Scientist: The surface this nanobody covers is a largely helical patch of mixed hydrophobic and polar side chains, on a No apical meristem-associated C-terminal domain-containing protein from Arachis hypogaea.

The target sequence is MSEDFSERKSSVVKKLSLMEDIKNVREKELMDREKEREMDMQILNADTSTMSEKRRALHEIACEKIIAKWFT

The starting nanobody is QVQLQESGGGLVQAGGSLRLSCAASERLSNILGVGWFRQAPGREREFLAQIFKPYGLKYYAESVKDRTTISRDNAKNTVYLEMNNLNADDTGIYFCAASDGLSRGRGDEFAYWGQGTQVTVSS

Folding the sequences together gives this model.
Amino acid sequence: MSEDFSERKSSVVKKLSLMEDIKNVREKELMDREKEREMDMQILNADTSTMSEKRRALHEIACEKIIAKWFT
Amino acid sequence: QVQLQESGGGLVQAGGSLRLSCAASERLSNILGVGWFRQAPGREREFLAQIFKPYGLKYYAESVKDRTTISRDNAKNTVYLEMNNLNADDTGIYFCAASDGLSRGRGDEFAYWGQGTQVTVSS
Repeated sequence: MSEDFSERKSSVVKKLSLMEDIKNVREKELMDREKEREMDMQILNADTSTMSEKRRALHEIACEKIIAKWFT
Repeated sequence: QVQLQESGGGLVQAGGSLRLSCAASERLSNILGVGWFRQAPGREREFLAQIFKPYGLKYYAESVKDRTTISRDNAKNTVYLEMNNLNADDTGIYFCAASDGLSRGRGDEFAYWGQGTQVTVSS
């Protein structure tokens, strides 16, 4: 194998590896965003009737921040 | 399965106010958010306001927030939209819509829609 052929093969392999890494990062970002949305929905849907007054006050603040996060 | 029915539309004079109702067939506590949209002929549907289940938290479109109020009566399973200082650009069909998830005021993020009620502002 010539050095030139070996360098071209190595460059193609490096390019393919980079493309795979970019794809994997995008897939993880989408999964993380969906998990974040699911967790936020659980907070928004929490049953407030069993919460103490203090817990409800903290929960309302959390809900406000969640709404601001997704709508701004 | 939620069914929504708007009411309160009709003819209104410029400078006047509208108060619309959105009655739901089920308790609104099973719905994360109820929003109002409107559509003028030949235009895209426009988000106006949304009220959320927890604490009645609210979000308003910037273009109308200074003259718009959204509210809820859980006992009646009804959400209200009040808008003041109307002008001809406010003419259109007003829809309420409901979501069981997070939405950003985009119509495609709302699963349940009312039939709409016509509001016509005369000048």

Colleague: Numbering runs sequentially along each chain, without an antibody scheme. Every structure and outcome here is a prediction, with no measured affinity behind it.

Scientist: Does F52K, in CDR2, make the nanobody a weaker binder?

Colleague: Yes, far weaker in the prediction. Binder F52 rests against target I67 and F71, and with lysine no reliable pose emerges. A charged, flexible chain is probably a poor partner for those hydrophobic groups. The starting sequence remains the working design.

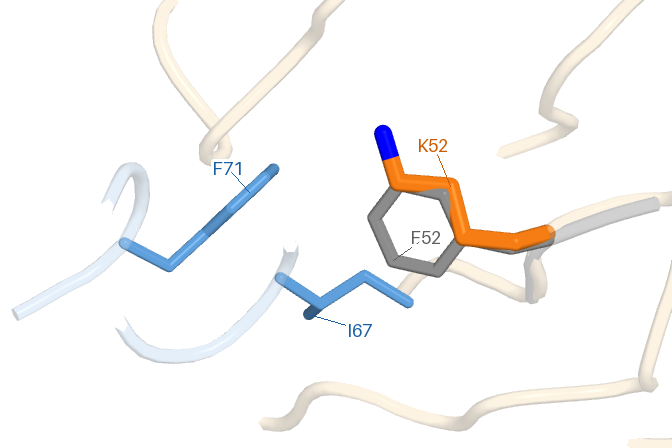
F52K overlaid on the earlier pose near target I67 and F71, with the old side chain gray, the new one orange and target residues blue. Each close-up shows one of several predicted models, with close polar atoms joined by dashes; the description keeps to bonds found in a majority of the models.

Scientist: Which direction does binding move with L32V, P54L and S103V, one in each CDR?

Colleague: Downward, by prediction. In CDR1, the shorter V32 loses leucine's contact with target L44. L54 still meets target L44 and C63, while position 103 only shifts from grazing target F71 to grazing W70. Binder L102 also loses its backbone hydrogen bond to target R37. The blame can't be divided, and none is kept.

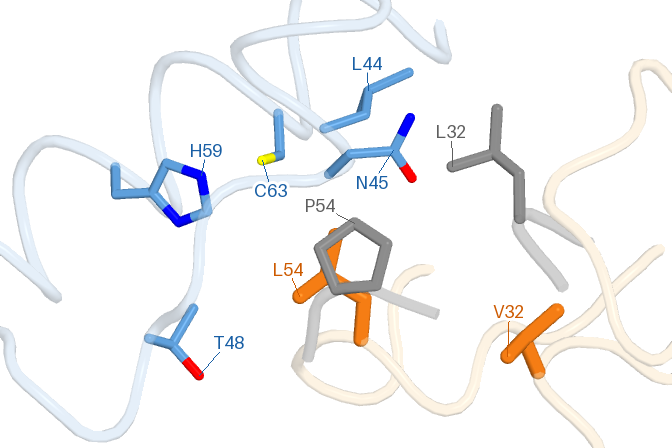
P54L and L32V beside target L44, N45, H59 and C63.

Scientist: Does L102Y, in CDR3, impair binding?

Colleague: No, it improves predicted binding. Leucine touches target R37, M41, L44 and W70, whereas tyrosine keeps only R37 and W70 and loses the backbone hydrogen bond. Other binder residues gain, though: L32 reaches target M41, F52 reaches W70, and R104 packs against F71. The ring may suit the tryptophan and help the loops settle. Y102 joins the working design.

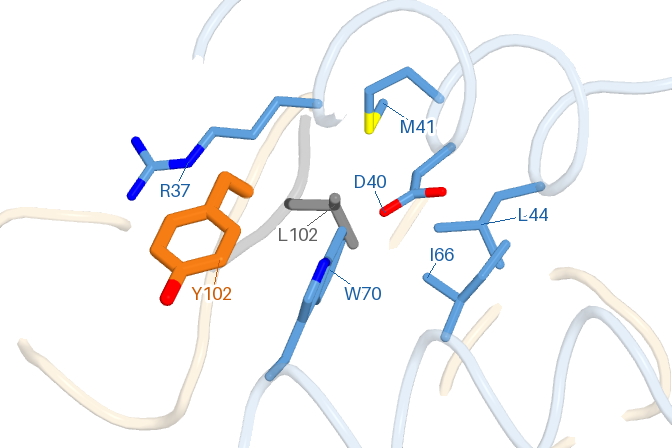
L102Y among target R37, M41, L44 and W70.

Scientist: Is the K53N mutant, in CDR2, worth pursuing?

Colleague: No, it is predicted to bind far worse. Binder K53 hydrogen-bonds to target N45, and the mutant has no dependable pose. Asparagine can donate a hydrogen bond too, but may lack the reach. Lysine stays.

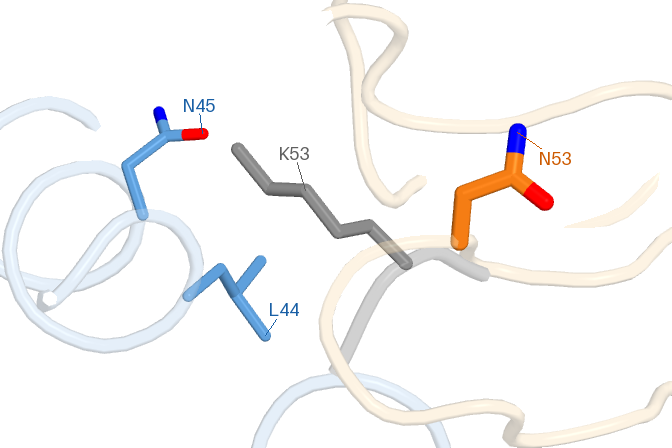
K53N overlaid on the earlier pose, next to target L44 and N45.

Scientist: Do F52M, Y59R and S103L together weaken binding?

Colleague: Yes, greatly in the model. M52 keeps target I67 and W70 but loses F71. In CDR2, R59 touches target I67 and F71, where tyrosine touches F71, and L103 presses on W70, which serine only skims. Binder R104 loses F71. Removing two rings from this hydrophobic patch could be the cost, but no substitution is isolated. All three are dropped.

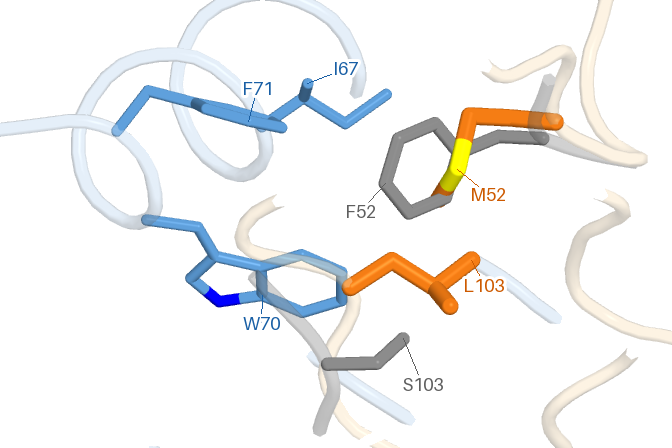
F52M and S103L against target I67, W70 and F71.

Scientist: Which way does binding go with L32N?

Colleague: Sharply downward, as computed. Binder L32 lies against target M41 and L44, while asparagine holds no lasting contact. Binder Y102 shifts toward target L44, and the bond from binder K53 to target N45 disappears. A polar amide seems ill suited to this greasy spot, so leucine remains.

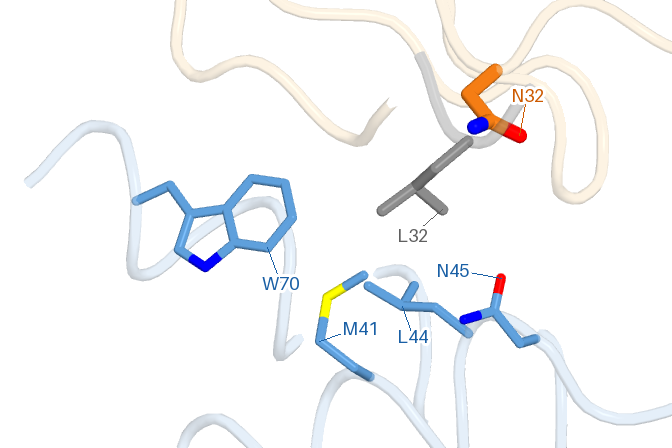
L32N near target M41, L44, N45 and W70.

Scientist: Do L57I in CDR2, with R104G and G105R in CDR3, impair binding?

Colleague: No, predicted binding improves. I57 covers the same target C63, E64 and I67 as leucine. G104 only brushes target W70 and F71, where arginine packs, but R105 now lies against F71 and hydrogen-bonds to its backbone. Binder Y59 adds target I67 and A68. The arginine may be better placed one position along, though the credit belongs to the set. All three enter the working design.

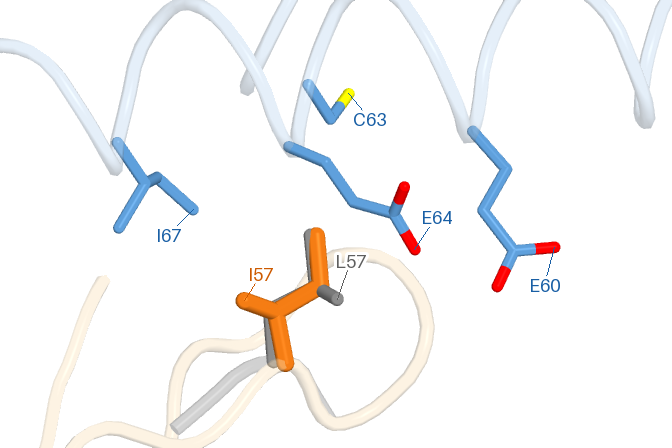
L57I beside target E60, C63, E64 and I67.

Scientist: Is the CDR3 mutant with D100E, Y102L and G104D worth pursuing?

Colleague: No, it is expected to bind worse. E100, like aspartate, hardly touches target M41, and D104 loses glycine's light contacts. L102 regains target R37, M41 and L44, yet binder L32 and F52 lose W70, and R105 loses its hydrogen bond. That fits the earlier preference for tyrosine, although the acidic substitutions may contribute. The working design stands.

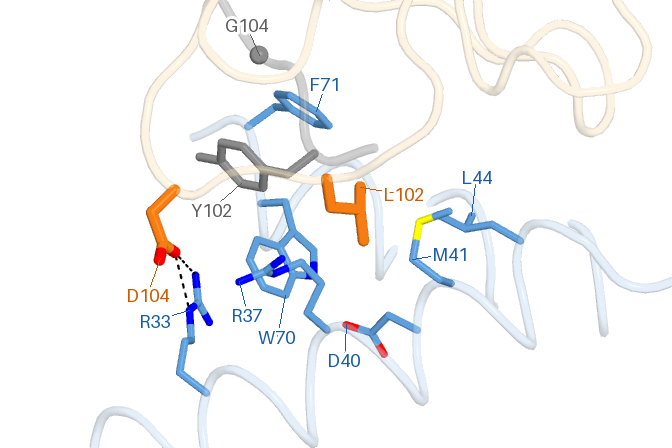
Y102L and G104D with target R37, M41, L44, W70 and F71.

Scientist: Does P54L alone make it a weaker binder?

Colleague: Yes, the prediction is weaker. Proline sits on target C63, while leucine meets L44 instead. Binder L32 loses L44, and K53 loses its bond to target N45. Proline's constrained backbone may keep CDR2 in shape, so it stays.

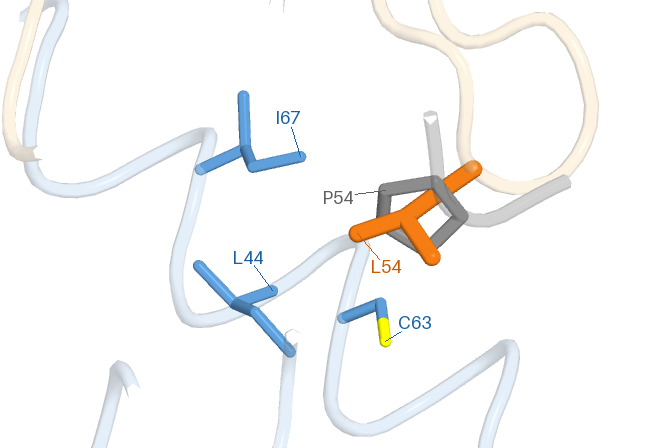
P54L near target L44, C63 and I67.

Scientist: Where does binding move with Y59M?

Colleague: Nowhere; it stays about flat in the model. Methionine keeps tyrosine's contacts with target I67 and F71 but not A68, and binder Y102 gains a hydrogen bond to the backbone of target W70. A nonpolar chain apparently serves here without a ring. With no gain, Y59 is retained.

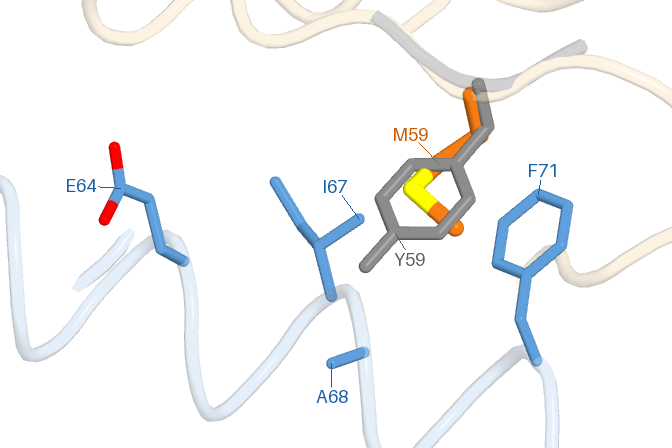
Y59M alongside target I67, A68 and F71.

Scientist: Does K58T, in CDR2, impair binding?

Colleague: No, predicted binding is left intact. Neither lysine nor threonine engages the target steadily, which probably explains the indifference. The working design keeps K58.

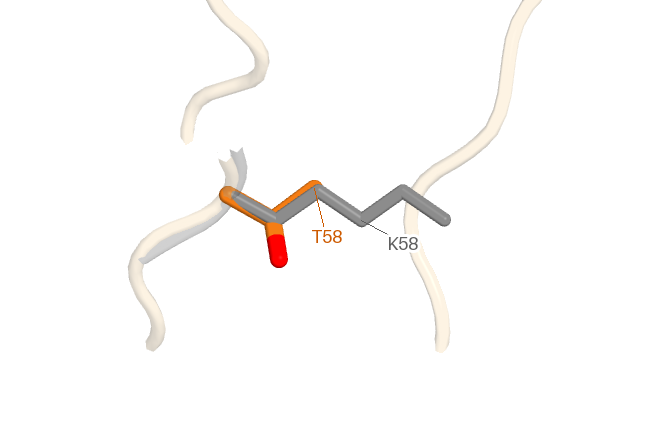
K58T, with no target residue close enough to draw.

Scientist: Is Y59M worth pursuing when combined with D100K and A111D in CDR3?

Colleague: Not for binding, which is predicted to be about unchanged. M59 again gives up only target A68. Position 100 just grazes target M41 with either charge, and position 111 stays off the interface. These peripheral charges seem to matter little, and nothing is carried forward.

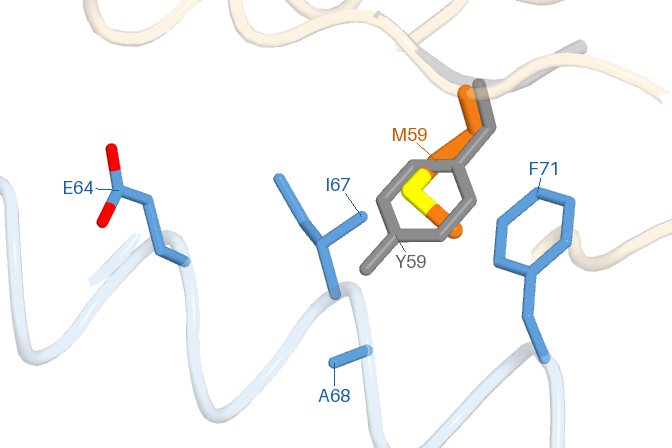
Y59M in this combination, near target I67, A68 and F71.

Scientist: Do F52P, I57R and Y102F make a weaker binder?

Colleague: Yes, a far weaker one by prediction. No credible pose remains to show new contacts. In the working design, F52 covers target I67, W70 and F71, I57 covers C63, E64 and I67, and Y102 meets W70. Losing the ring at 52 is a plausible cause, given F52K, but the other substitutions can't be cleared. The mutant is set aside.

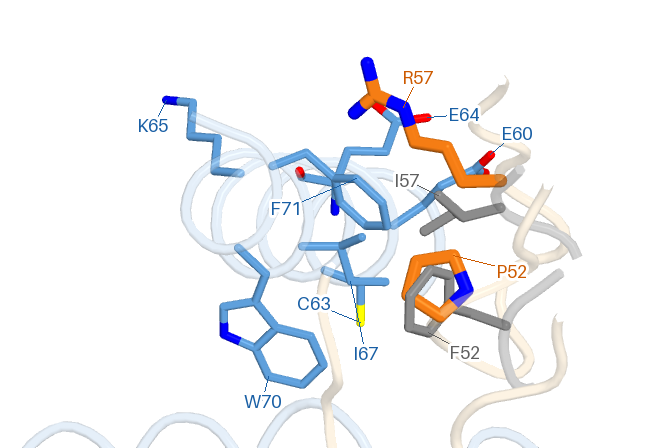
I57R and F52P overlaid on the earlier pose, by target C63, E64, I67, W70 and F71.

Scientist: Which direction does binding take with F110Y, in CDR3?

Colleague: It stays roughly level, as modelled. Neither ring makes a stable target contact. Binder Y59 slips off target I67 and A68 without evident cost, so those contacts may be dispensable. F110 stays.

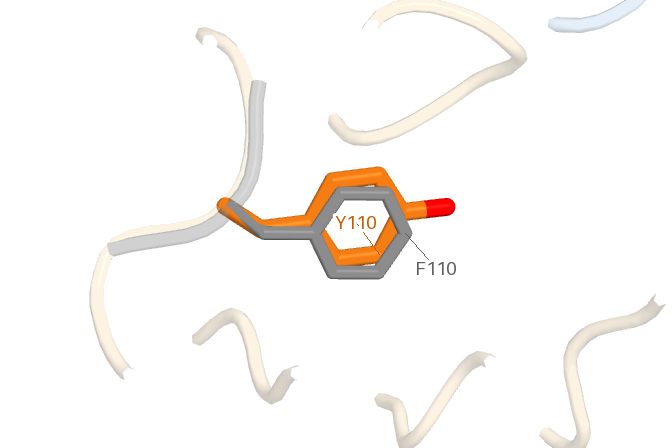
F110Y, with no target residue near enough to show.

Scientist: Do F52N, P54I and I57M, all in CDR2, impair binding?

Colleague: Yes, predicted binding is severely impaired. The original residues span the target from C63 to F71, and the mutant finds no trustworthy pose. It removes both the aromatic ring and the proline, each costly to replace in earlier single substitutions, so methionine can't be judged. None is adopted.

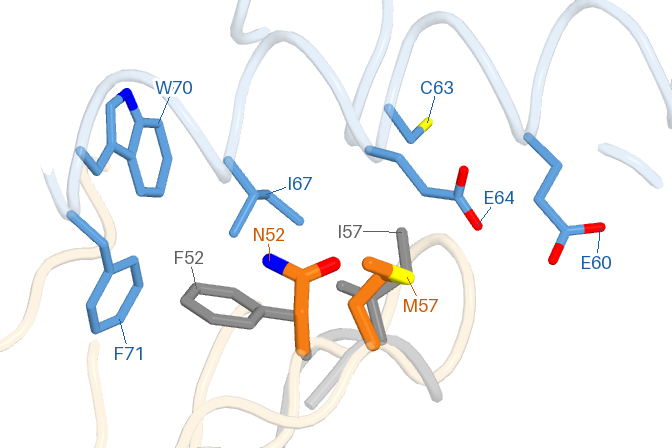
I57M and F52N overlaid on the earlier pose, with target C63, E64, I67, W70 and F71.

Scientist: Is K53S worth pursuing?

Colleague: No, it is computed to bind worse. Serine loses lysine's hydrogen bond to target N45 and makes no consistent contact of its own. As with asparagine, short reach is a likely reason, though the contacts don't explain why serine costs less. K53 is kept.

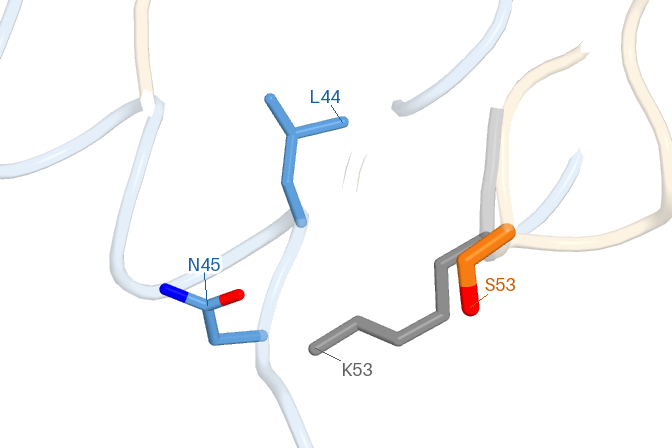
K53S next to target L44 and N45.

Scientist: Does Y55H, in CDR2, weaken binding?

Colleague: Yes, it is predicted to. Both rings pack against target H59, E60 and C63 and hydrogen-bond to H59. Histidine adds packing on target R56 but trades tyrosine's bond to the R56 backbone for one to the E60 backbone, and binder Y59 loses target A68. Tyrosine's longer reach may fit better, but the contacts give no clear reason. Y55 remains.

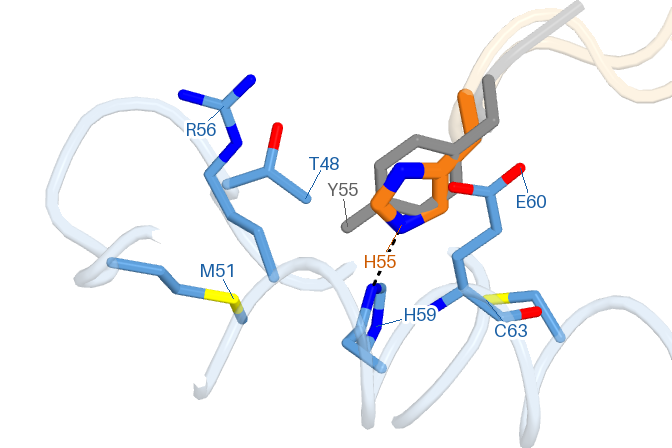
Y55H among target R56, H59, E60 and C63.

Scientist: Which design comes out best overall?

Colleague: The one carrying L57I, L102Y, R104G and G105R. It is predicted to bind far better than the start, with moderate confidence in the modelled interface.

Its sequence is QVQLQESGGGLVQAGGSLRLSCAASERLSNILGVGWFRQAPGREREFLAQIFKPYGIKYYAESVKDRTTISRDNAKNTVYLEMNNLNADDTGIYFCAASDGYSGRRGDEFAYWGQGTQVTVSS

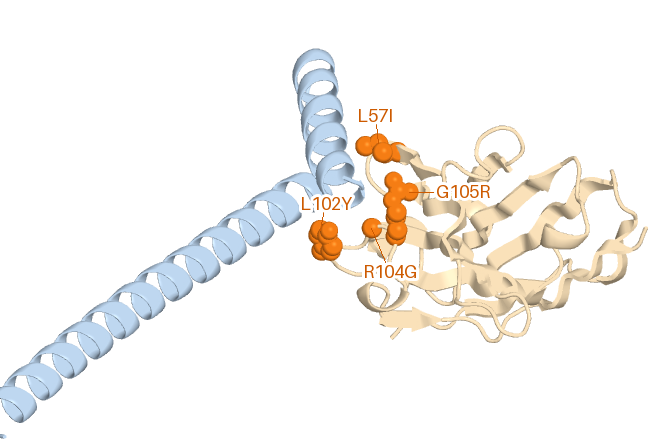
The whole final complex, with the target pale blue, the binder pale orange and side chains that differ from the start as orange spheres.

Scientist: So what does this target want from a binder?

Colleague: The predictions favor hydrophobic cover for two neighboring patches. Target I67, W70 and F71 take the binder's aromatic F52, supported by Y102 on W70, framework F47 on F71, and tyrosine or methionine at 59. Target M41 and L44 take leucine at binder position 32.

Along CDR2, they favor a long lysine at 53 for target N45, proline at 54 against C63, and tyrosine at 55 bonding to H59 and the R56 backbone. Binder I57 over target C63, E64 and I67, and R105 bonding to the F71 backbone, are favored only as a set with G104.

Binder positions 58, 100, 110 and 111 appear tolerant of the substitutions tried. What the predictions advise against is putting a charge at 52 or a polar group at 32, shortening K53, or swapping P54 for leucine or Y55 for histidine. Nor does a residue's wider spread of contacts guarantee a gain: tyrosine at 102 touches less of the target than leucine, yet gives better predicted binding.